Client: My target is a DUF2914 domain-containing protein from Nautiliaceae: MKKILLLCFTLITLFGYDVKEFVTCKDVQNLTPVEITDKFTTADKKVYAFAYFTNIEENSLIDFIWEKEVNGIWKLYADIQLPIFAGVRWRTYSNITIRPFFTGKWRVSIVEGNDTIDTKEFYITEANETK

The starting minibinder is: SEEEKKEELVEEMQKFVDRFAKEREKDPDLEVGIDFEPSPKNAETLREAFEEFKKFVEEHGLSDVIRIELQ

The predicted pose of the binder on its target:
């Protein structure tokens, strides 16, 4: 069995930082994700995406890209582009506000230039309306 | 130079604020949070740039939606 997988790892390390954590959650407190989940309802106020970068070798420019699936097609909702500076760590988050017609399948991605670094899918459903 | 590097970092942070403000036109409740620990090699320059950035955010009334901590 060949170690072809090692070559793929080498390409990943070319970004000049490690992504230690990338999650969706219901809240962020003291720059820490709270209630990590991929399932939200219209009673939840916001969806947060939290990202934790470490060992950042060079200043870089990244995007949080928020998309909703509509009729099988991913539609751009928001593109939050921010710098990450060289250093030991950079913890950051972005959010969207949940609105009534936002039910369905979503994803949020970390992107640098044309390279998607990671993607998290999540779902928004109607809140329970009984009583 | 150190001063040129600081000026470039401040410029990048100001560009970020402008881009973020445009995105907020679609969703005024957008937030972003940043917690940053610089490396020892460039810590002074980055801390100075971040303090200028914090003042810029405060002066533009965005402190509620751009939340910044520097270690």
């Amino acid at each position: 069995m060949k170690k072809i997988l090692l070559l793929c790892f080498t390409l990943i390390t070319l970004f000049g930082y490690d992504v230690k954590e990338f999650v969706t959650c219901k809240d962020v407190q003291n720059l820490t994700p709270v209630e990590i989940t991929d399932k939200f309802t219209t009673a939840d106020k916001k969806v947060y995406a939290f990202a934790y970068f470490t060992n950042i070798e060079e200043n870089s420019l990244i995007d949080f890209i928020w998309e909703k699936e509509v009729n099988g097609i991913w539609k751009l909702y928001a593109d939050i582009q921010l710098p990450i500076f060289a250093g030991v760590r950079w913890r950051t988050y972005s959010n969207i506000t949940i609105r009534p017609f936002f039910t369905g399948k979503w994803r949020v991605s970390i992107v640098e230039g044309n390279d998607t670094i990671d993607t998290k899918e999540f779902y928004i459903t109607e809140a329970n309306e009984t009583k | 130079s150190e001063e040129e590097k600081k000026e470039e970092l401040v410029e990048e942070m100001q560009k970020f604020v402008d881009r973020f403000a445009k995105e907020r036109e679609k969703d005024p409740d957008l937030e972003v949070g940043i917690d940053f620990e610089p490396s020892p090699k460039n810590a002074e320059t980055l801390r100075e740039a971040f303090e200028e950035f914090k003042k810029f955010v405060e002066e533009h009334g965005l402190s509620d939606v751009i939340r910044i901590e520097l270690q």

Consultant: Every structure and outcome here is a computed prediction, with no binding measurements behind it.

Client: Does Phe20Ser weaken or strengthen the binder's association with the target?

Consultant: It is predicted to weaken it. Phe20, in the binder's first helix, rests against the target's Ile80, while serine makes no lasting contact. Losing that hydrophobic cover probably accounts for the drop, and the starting design remains our reference.

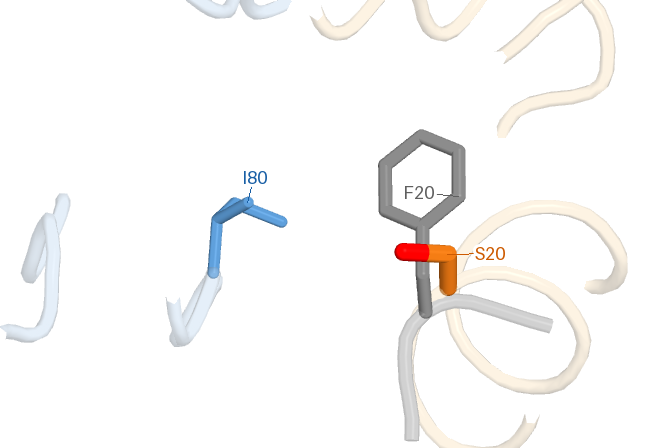
Phe20Ser near target Ile80, with the old side chain gray, the new one orange and target residues blue. Dashes in these pictures mark polar contacts in a single prediction; the discussion ignores those that don't recur across predictions.

Client: Is the Glu69Ala variant a stronger binder than the reference, or a weaker one?

Consultant: Neither; it is predicted to bind equivalently. Glu69, on the binder's second strand, only grazes target Leu31, so alanine seems to give up little. We keep the glutamate.

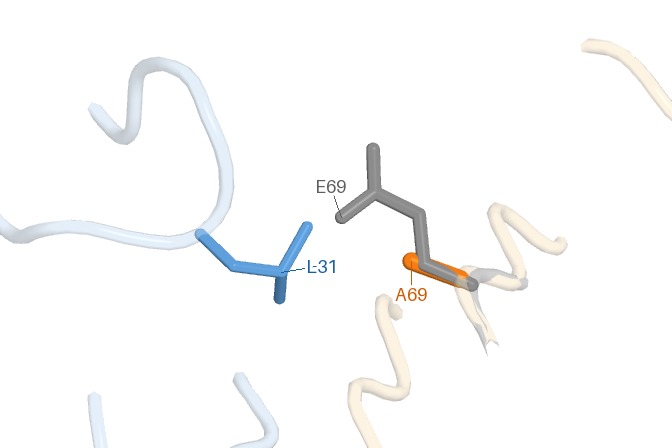
Glu69Ala beside target Leu31.

Client: Is binding preserved, improved or reduced following Asn42Ala?

Consultant: Preserved, in the model. This loop asparagine just brushes target Ala86, and losing so faint a contact appears harmless. With nothing gained, the reference stands.

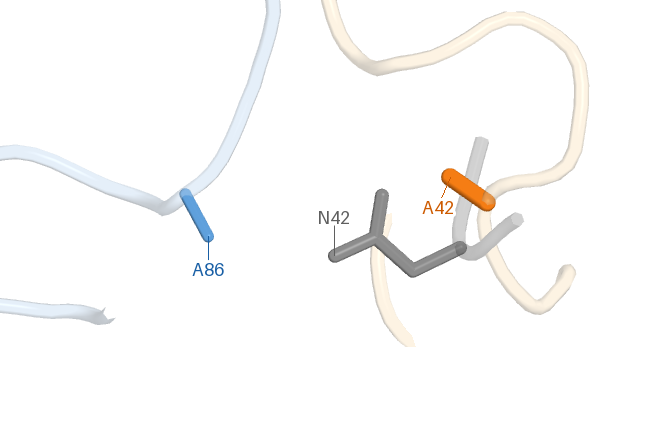
Asn42Ala beside target Ala86.

Client: Is binding preserved in the Glu31Trp + Pro38Asn variant?

Consultant: No, it is predicted to fall sharply, and the complex cannot be modelled reliably. In the reference, the binder's Glu31 forms a salt bridge with target Lys46 and a backbone hydrogen bond to Asn95, while Pro38 skims the target's Ala86 to Val88. Losing the charge or proline's rigidity could unsettle these binder loops, but I cannot separate the effects.

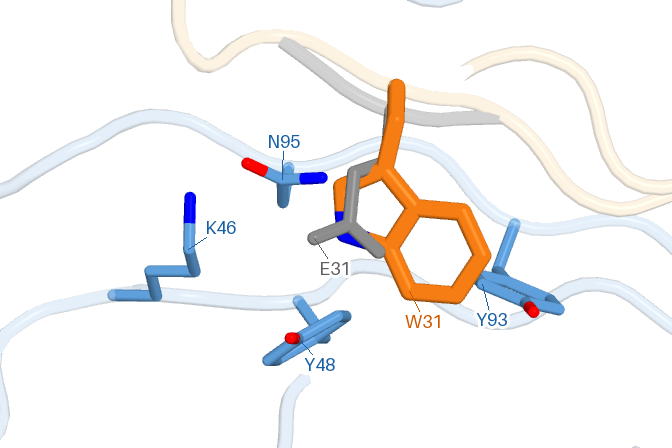
Glu31Trp with target Lys46, Tyr48, Tyr93 and Asn95.

Client: How does binding shift, if at all, with Leu46Trp?

Consultant: Predicted binding doesn't shift. Leu46, in the binder's second helix, touches target Phe85; tryptophan lies against Asn59 and Ala86 instead. That looks like an even trade, and leucine stays.

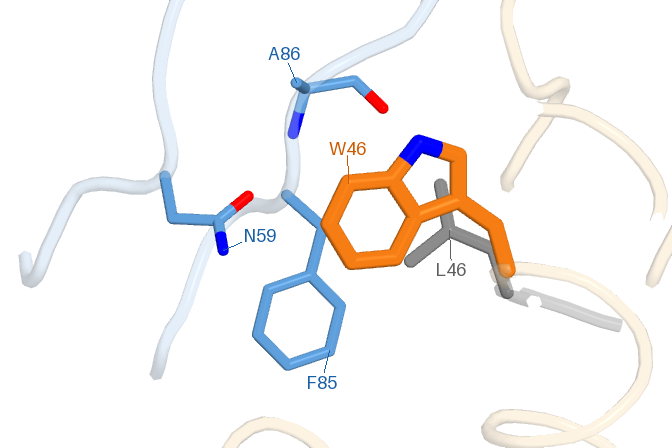
Leu46Trp with target Asn59, Phe85 and Ala86.

Client: Before I order Pro38Phe + Arg67Met, does it hurt binding?

Consultant: Yes, predicted binding suffers. Phenylalanine keeps only a glancing contact with target Val88, and methionine, on the second strand, grazes target Tyr93 as arginine does. Neither hydrophobic side chain finds a real seat, but such faint contacts don't explain the loss.

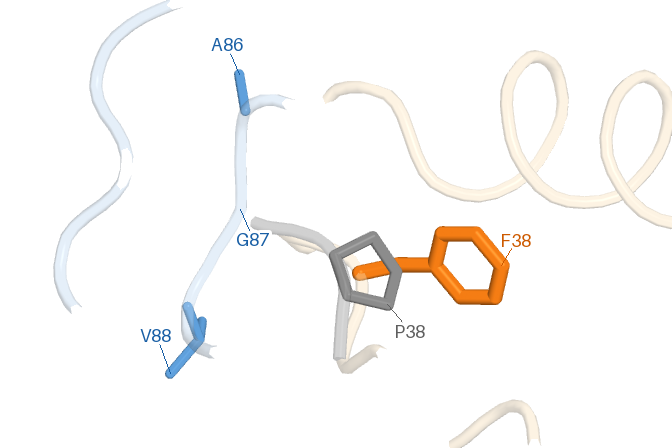
Pro38Phe with target Ala86, Gly87 and Val88.

Client: Does Asp29Gly strengthen or weaken the association?

Consultant: It strengthens it greatly in the prediction, and becomes the reference. In the loop before the binder's first strand, Asp29 hydrogen-bonds through its backbone to target Lys46. Glycine keeps that bond and also reaches Asn95. Glycine allows backbone angles that other residues resist, which may help this loop settle against the target.

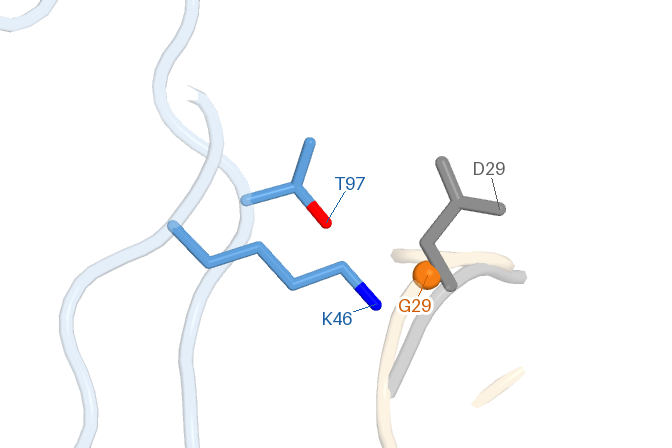
Asp29Gly with target Lys46 and Thr97.

Client: Is Gly29Asn + Arg67Leu stronger or weaker than this reference?

Consultant: Much weaker, as modelled. Asn29 retains the backbone bonds to target Lys46 and Asn95, and Leu67 still only skims Tyr93. However, binder Glu23 loses its packing against target Asp79, as does binder Asp27 against Tyr77. A side chain at 29 may strain the loop, though Leu67 could share the blame.

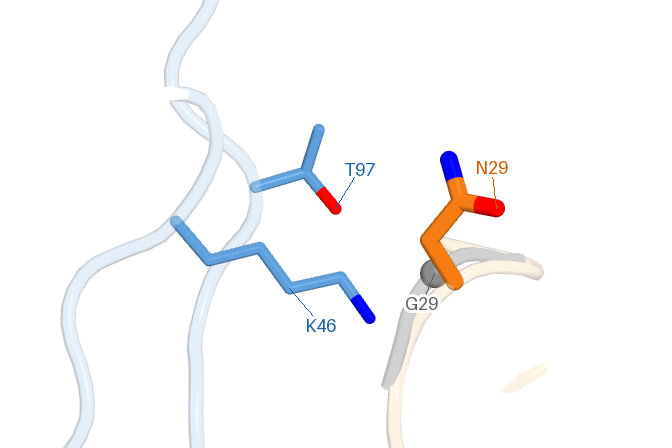
Gly29Asn with target Lys46 and Thr97.

Client: Following Leu9Tyr, is binding preserved, improved or reduced?

Consultant: Improved, the prediction says, so Tyr9 joins Gly29 in the reference. Both side chains reach from the first helix to target Phe85, but an aromatic ring plausibly offers it a broader surface. The binder's Ile34 also gains contact with target Leu82.

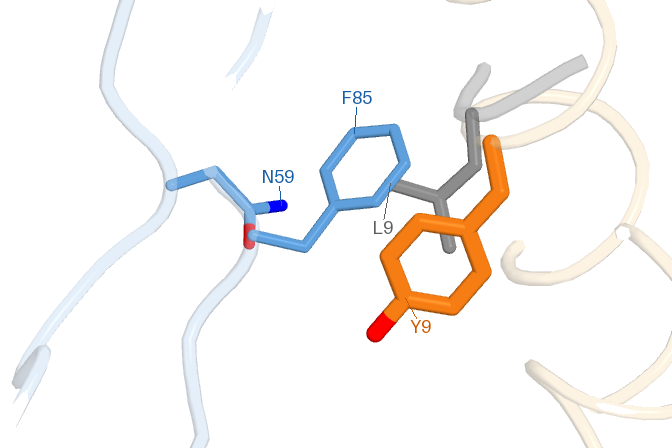
Leu9Tyr with target Asn59 and Phe85.

Client: Does the Asp27Tyr variant preserve binding?

Consultant: No, computed binding is greatly reduced. From the binder's loop, Asp27 hydrogen-bonds to target Tyr77 and to both the side chain and backbone of Thr97. Tyrosine leans on Tyr77 and Ala78 and bonds to the Tyr77 backbone, but abandons Thr97. A compact carboxylate seems better suited to these polar groups.

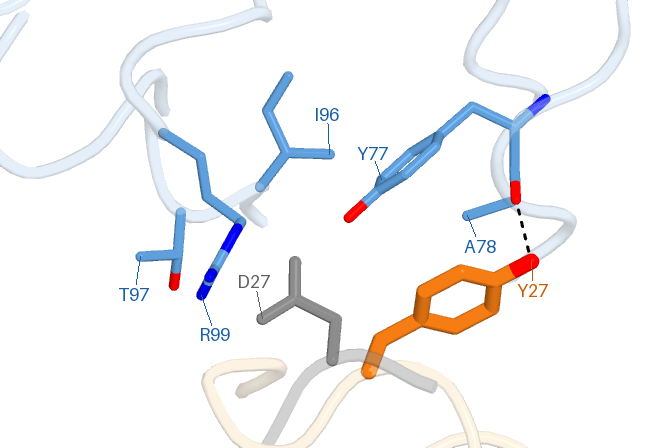
Asp27Tyr with target Tyr77, Ala78, Thr97 and Arg99.

Client: Could you tell me how binding shifts, if at all, with Glu23Lys + Asn42Tyr?

Consultant: It shifts far downward in the model. Glu23, in the first helix, lies against target Asp79 and Ile80; lysine keeps Ile80 and bonds to the Asp79 backbone. In the present reference, Asn42 hydrogen-bonds to the backbone of target Ala86, which tyrosine fails to do. Binder Asp27 also sits less snugly against Tyr77 and Thr97. Either mutation could be responsible.

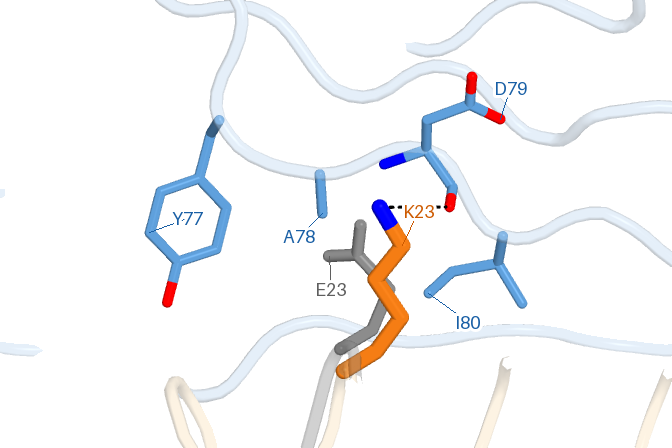
Glu23Lys with target Tyr77, Ala78, Asp79 and Ile80.

Client: Before Gly29Asp goes on the order sheet, does it hurt binding?

Consultant: Yes, binding is expected to suffer. The restored aspartate keeps the backbone bonds to target Lys46 and Asn95, so those alone cannot explain glycine's advantage. Meanwhile binder Asp27 loses its packing against Tyr77 and Thr97. I infer that glycine matters by letting the neighboring loop fit closely.

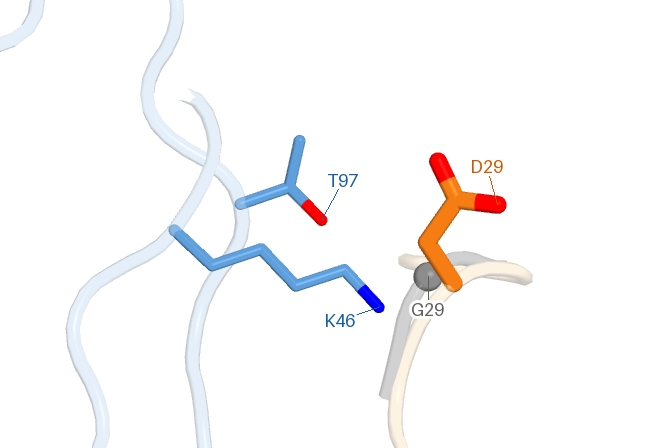
Gly29Asp with target Lys46 and Thr97.

Client: Does Asp35Gln + Phe36Trp weaken or strengthen the association?

Consultant: It weakens it, by prediction. Both sit on the binder's first strand, which pairs with a target strand. Gln35 keeps the backbone pairing with target Arg91 but, being neutral, forfeits aspartate's salt bridges to Arg89 and Arg91. Trp36 touches target Phe85 and Trp90 as phenylalanine does, and bonds to the Ala86 backbone, while binder Asn42 loses its bond there. Lost charge and added bulk are both plausible causes.

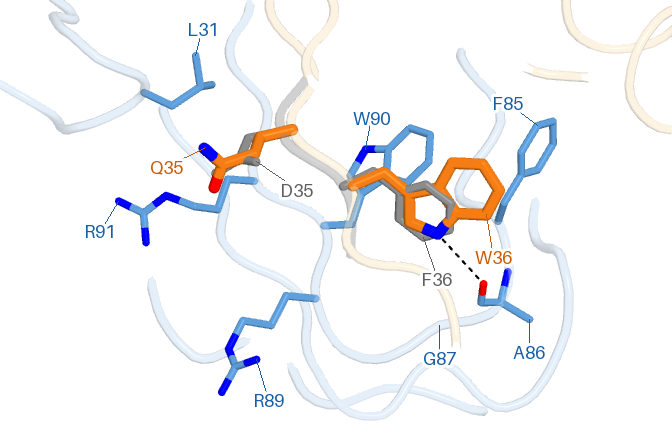
Asp35Gln + Phe36Trp with target Phe85, Ala86, Arg89, Trp90 and Arg91.

Client: Which describes Glu31Trp alone: stronger than the reference, or weaker?

Consultant: A weaker predicted binder. Tryptophan keeps the backbone bond to target Asn95 and rests against Lys46, but loses glutamate's salt bridge to that lysine and its hydrogen bond to Tyr48. Nonpolar contact apparently cannot replace them, which may also explain part of the earlier result with Pro38Asn.

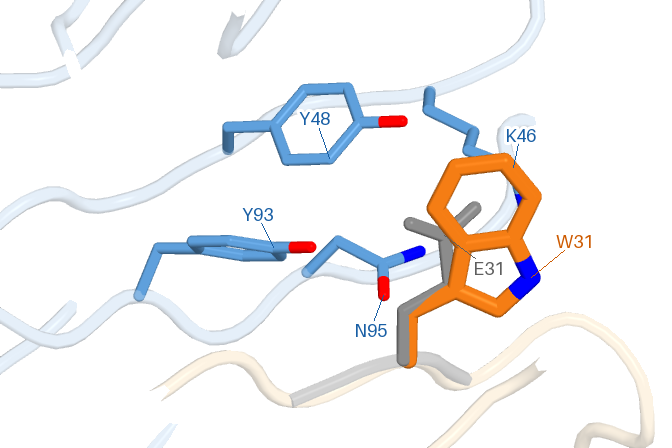
Glu31Trp with target Lys46, Tyr48, Tyr93 and Asn95.

Client: Is binding improved, preserved or reduced with Arg19Tyr?

Consultant: Heavily reduced, in the model. Arg19, in the first helix, lies along target Gln81 and hydrogen-bonds to it. Tyrosine spreads over Asp79, Ile80 and Gln81, bonding to the Asp79 backbone instead. Binder Met13, Phe20 and Glu23 then lose packing against target Pro83, Ile80 and Asp79, respectively, suggesting that the rigid ring disturbs how the helix sits.

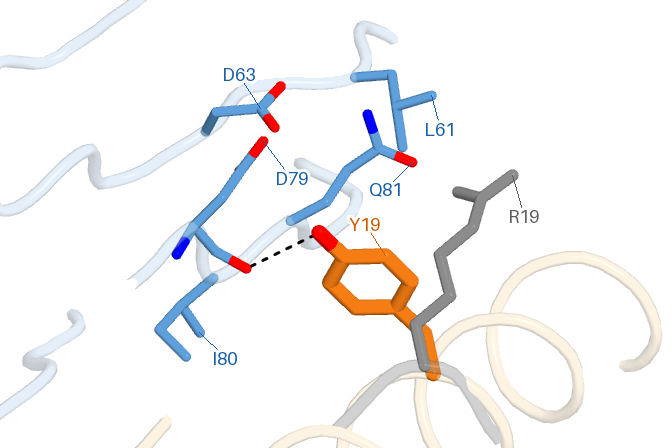
Arg19Tyr with target Asp79, Ile80 and Gln81.

Client: Is binding preserved in the Leu30Tyr variant?

Consultant: No, it is predicted to drop. This loop leucine only brushes the target, whereas tyrosine presses against its Ile80, Asn95 and Ile96. But binder Asp27 loses its hydrogen bond and packing with target Tyr77, and Glu23 slips off Asp79. The ring seems to win its contacts at its neighbors' expense.

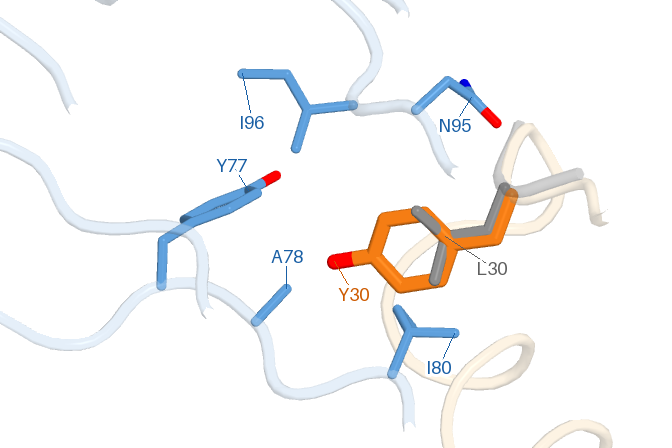
Leu30Tyr with target Tyr77, Ile80, Asn95 and Ile96.

Client: What shift in binding, if any, comes with Glu12Lys?

Consultant: Essentially none is predicted, so Glu12 stays. Either residue reaches from the first helix to target Phe85. Since reversing the charge changes so little, the contact probably relies on the side chain's hydrocarbon stem.

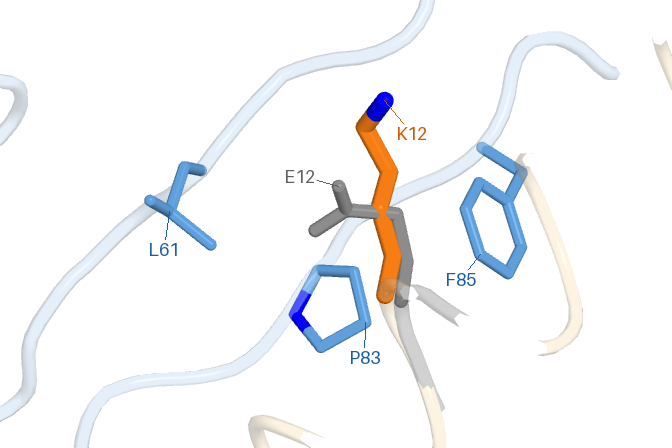
Glu12Lys with target Leu61, Pro83 and Phe85.

Client: Before I order Met13Leu + Phe36Ala, does it hurt binding?

Consultant: No, it is predicted to help, and both mutations enter the reference. Leu13, in the first helix, keeps methionine's contact with target Phe85 but drops Pro83. Ala36 still touches target Trp90 while giving up Phe85 and Ala86, and binder Glu69 settles against target Leu31. Relief of crowding around Phe85 is possible, but the contacts don't establish it, and neither mutation can be credited alone.

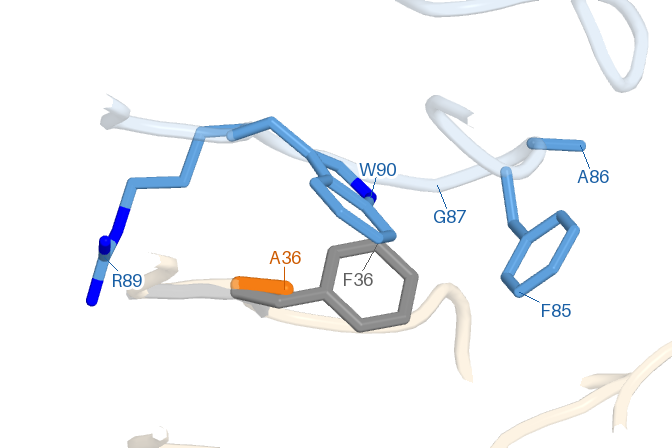
Phe36Ala with target Phe85, Ala86 and Trp90.

Client: Which design comes out best overall?

Consultant: The one carrying Leu9Tyr + Met13Leu + Asp29Gly + Phe36Ala. Its interface is modelled with confidence, and it is predicted to bind far better than the start.

Its sequence is: SEEEKKEEYVEELQKFVDRFAKEREKDPGLEVGIDAEPSPKNAETLREAFEEFKKFVEEHGLSDVIRIELQ

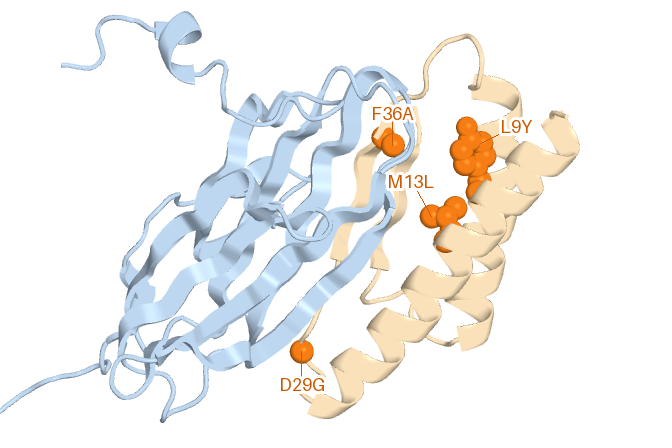
The final complex, with the target pale blue, the binder pale orange and side chains that differ from the start as orange spheres.

Client: So what does this target want from a binder?

Consultant: The predictions favor a binder strand, Gly33 to Glu37, paired with the target's Val88 to Tyr93, with acidic Asp35 and Glu37 facing its arginines. They favor hydrophobic cover for target Phe85, from binder Tyr9, Leu13, Leu46 and Phe50, and aromatic rings at binder 16 and 20 over the target's Leu82, Pro83 and Ile80. Position 36 can be small, at least alongside Leu13.

On the polar side, they favor binder Arg19 against target Gln81, Asp27 against Tyr77 and Thr97, and Glu31 against Lys46 and Tyr48, with glycine at 29 apparently letting that loop fit. Binder positions 12, 46 and 69 tolerate the changes tried, as does 42 with alanine in the starting design.

They argue against shrinking Phe20 to serine, restoring a side chain at 29, or placing bulky aromatics at binder 19, 27, 30 or 31, where new contacts come at the cost of existing hydrogen bonds and packing.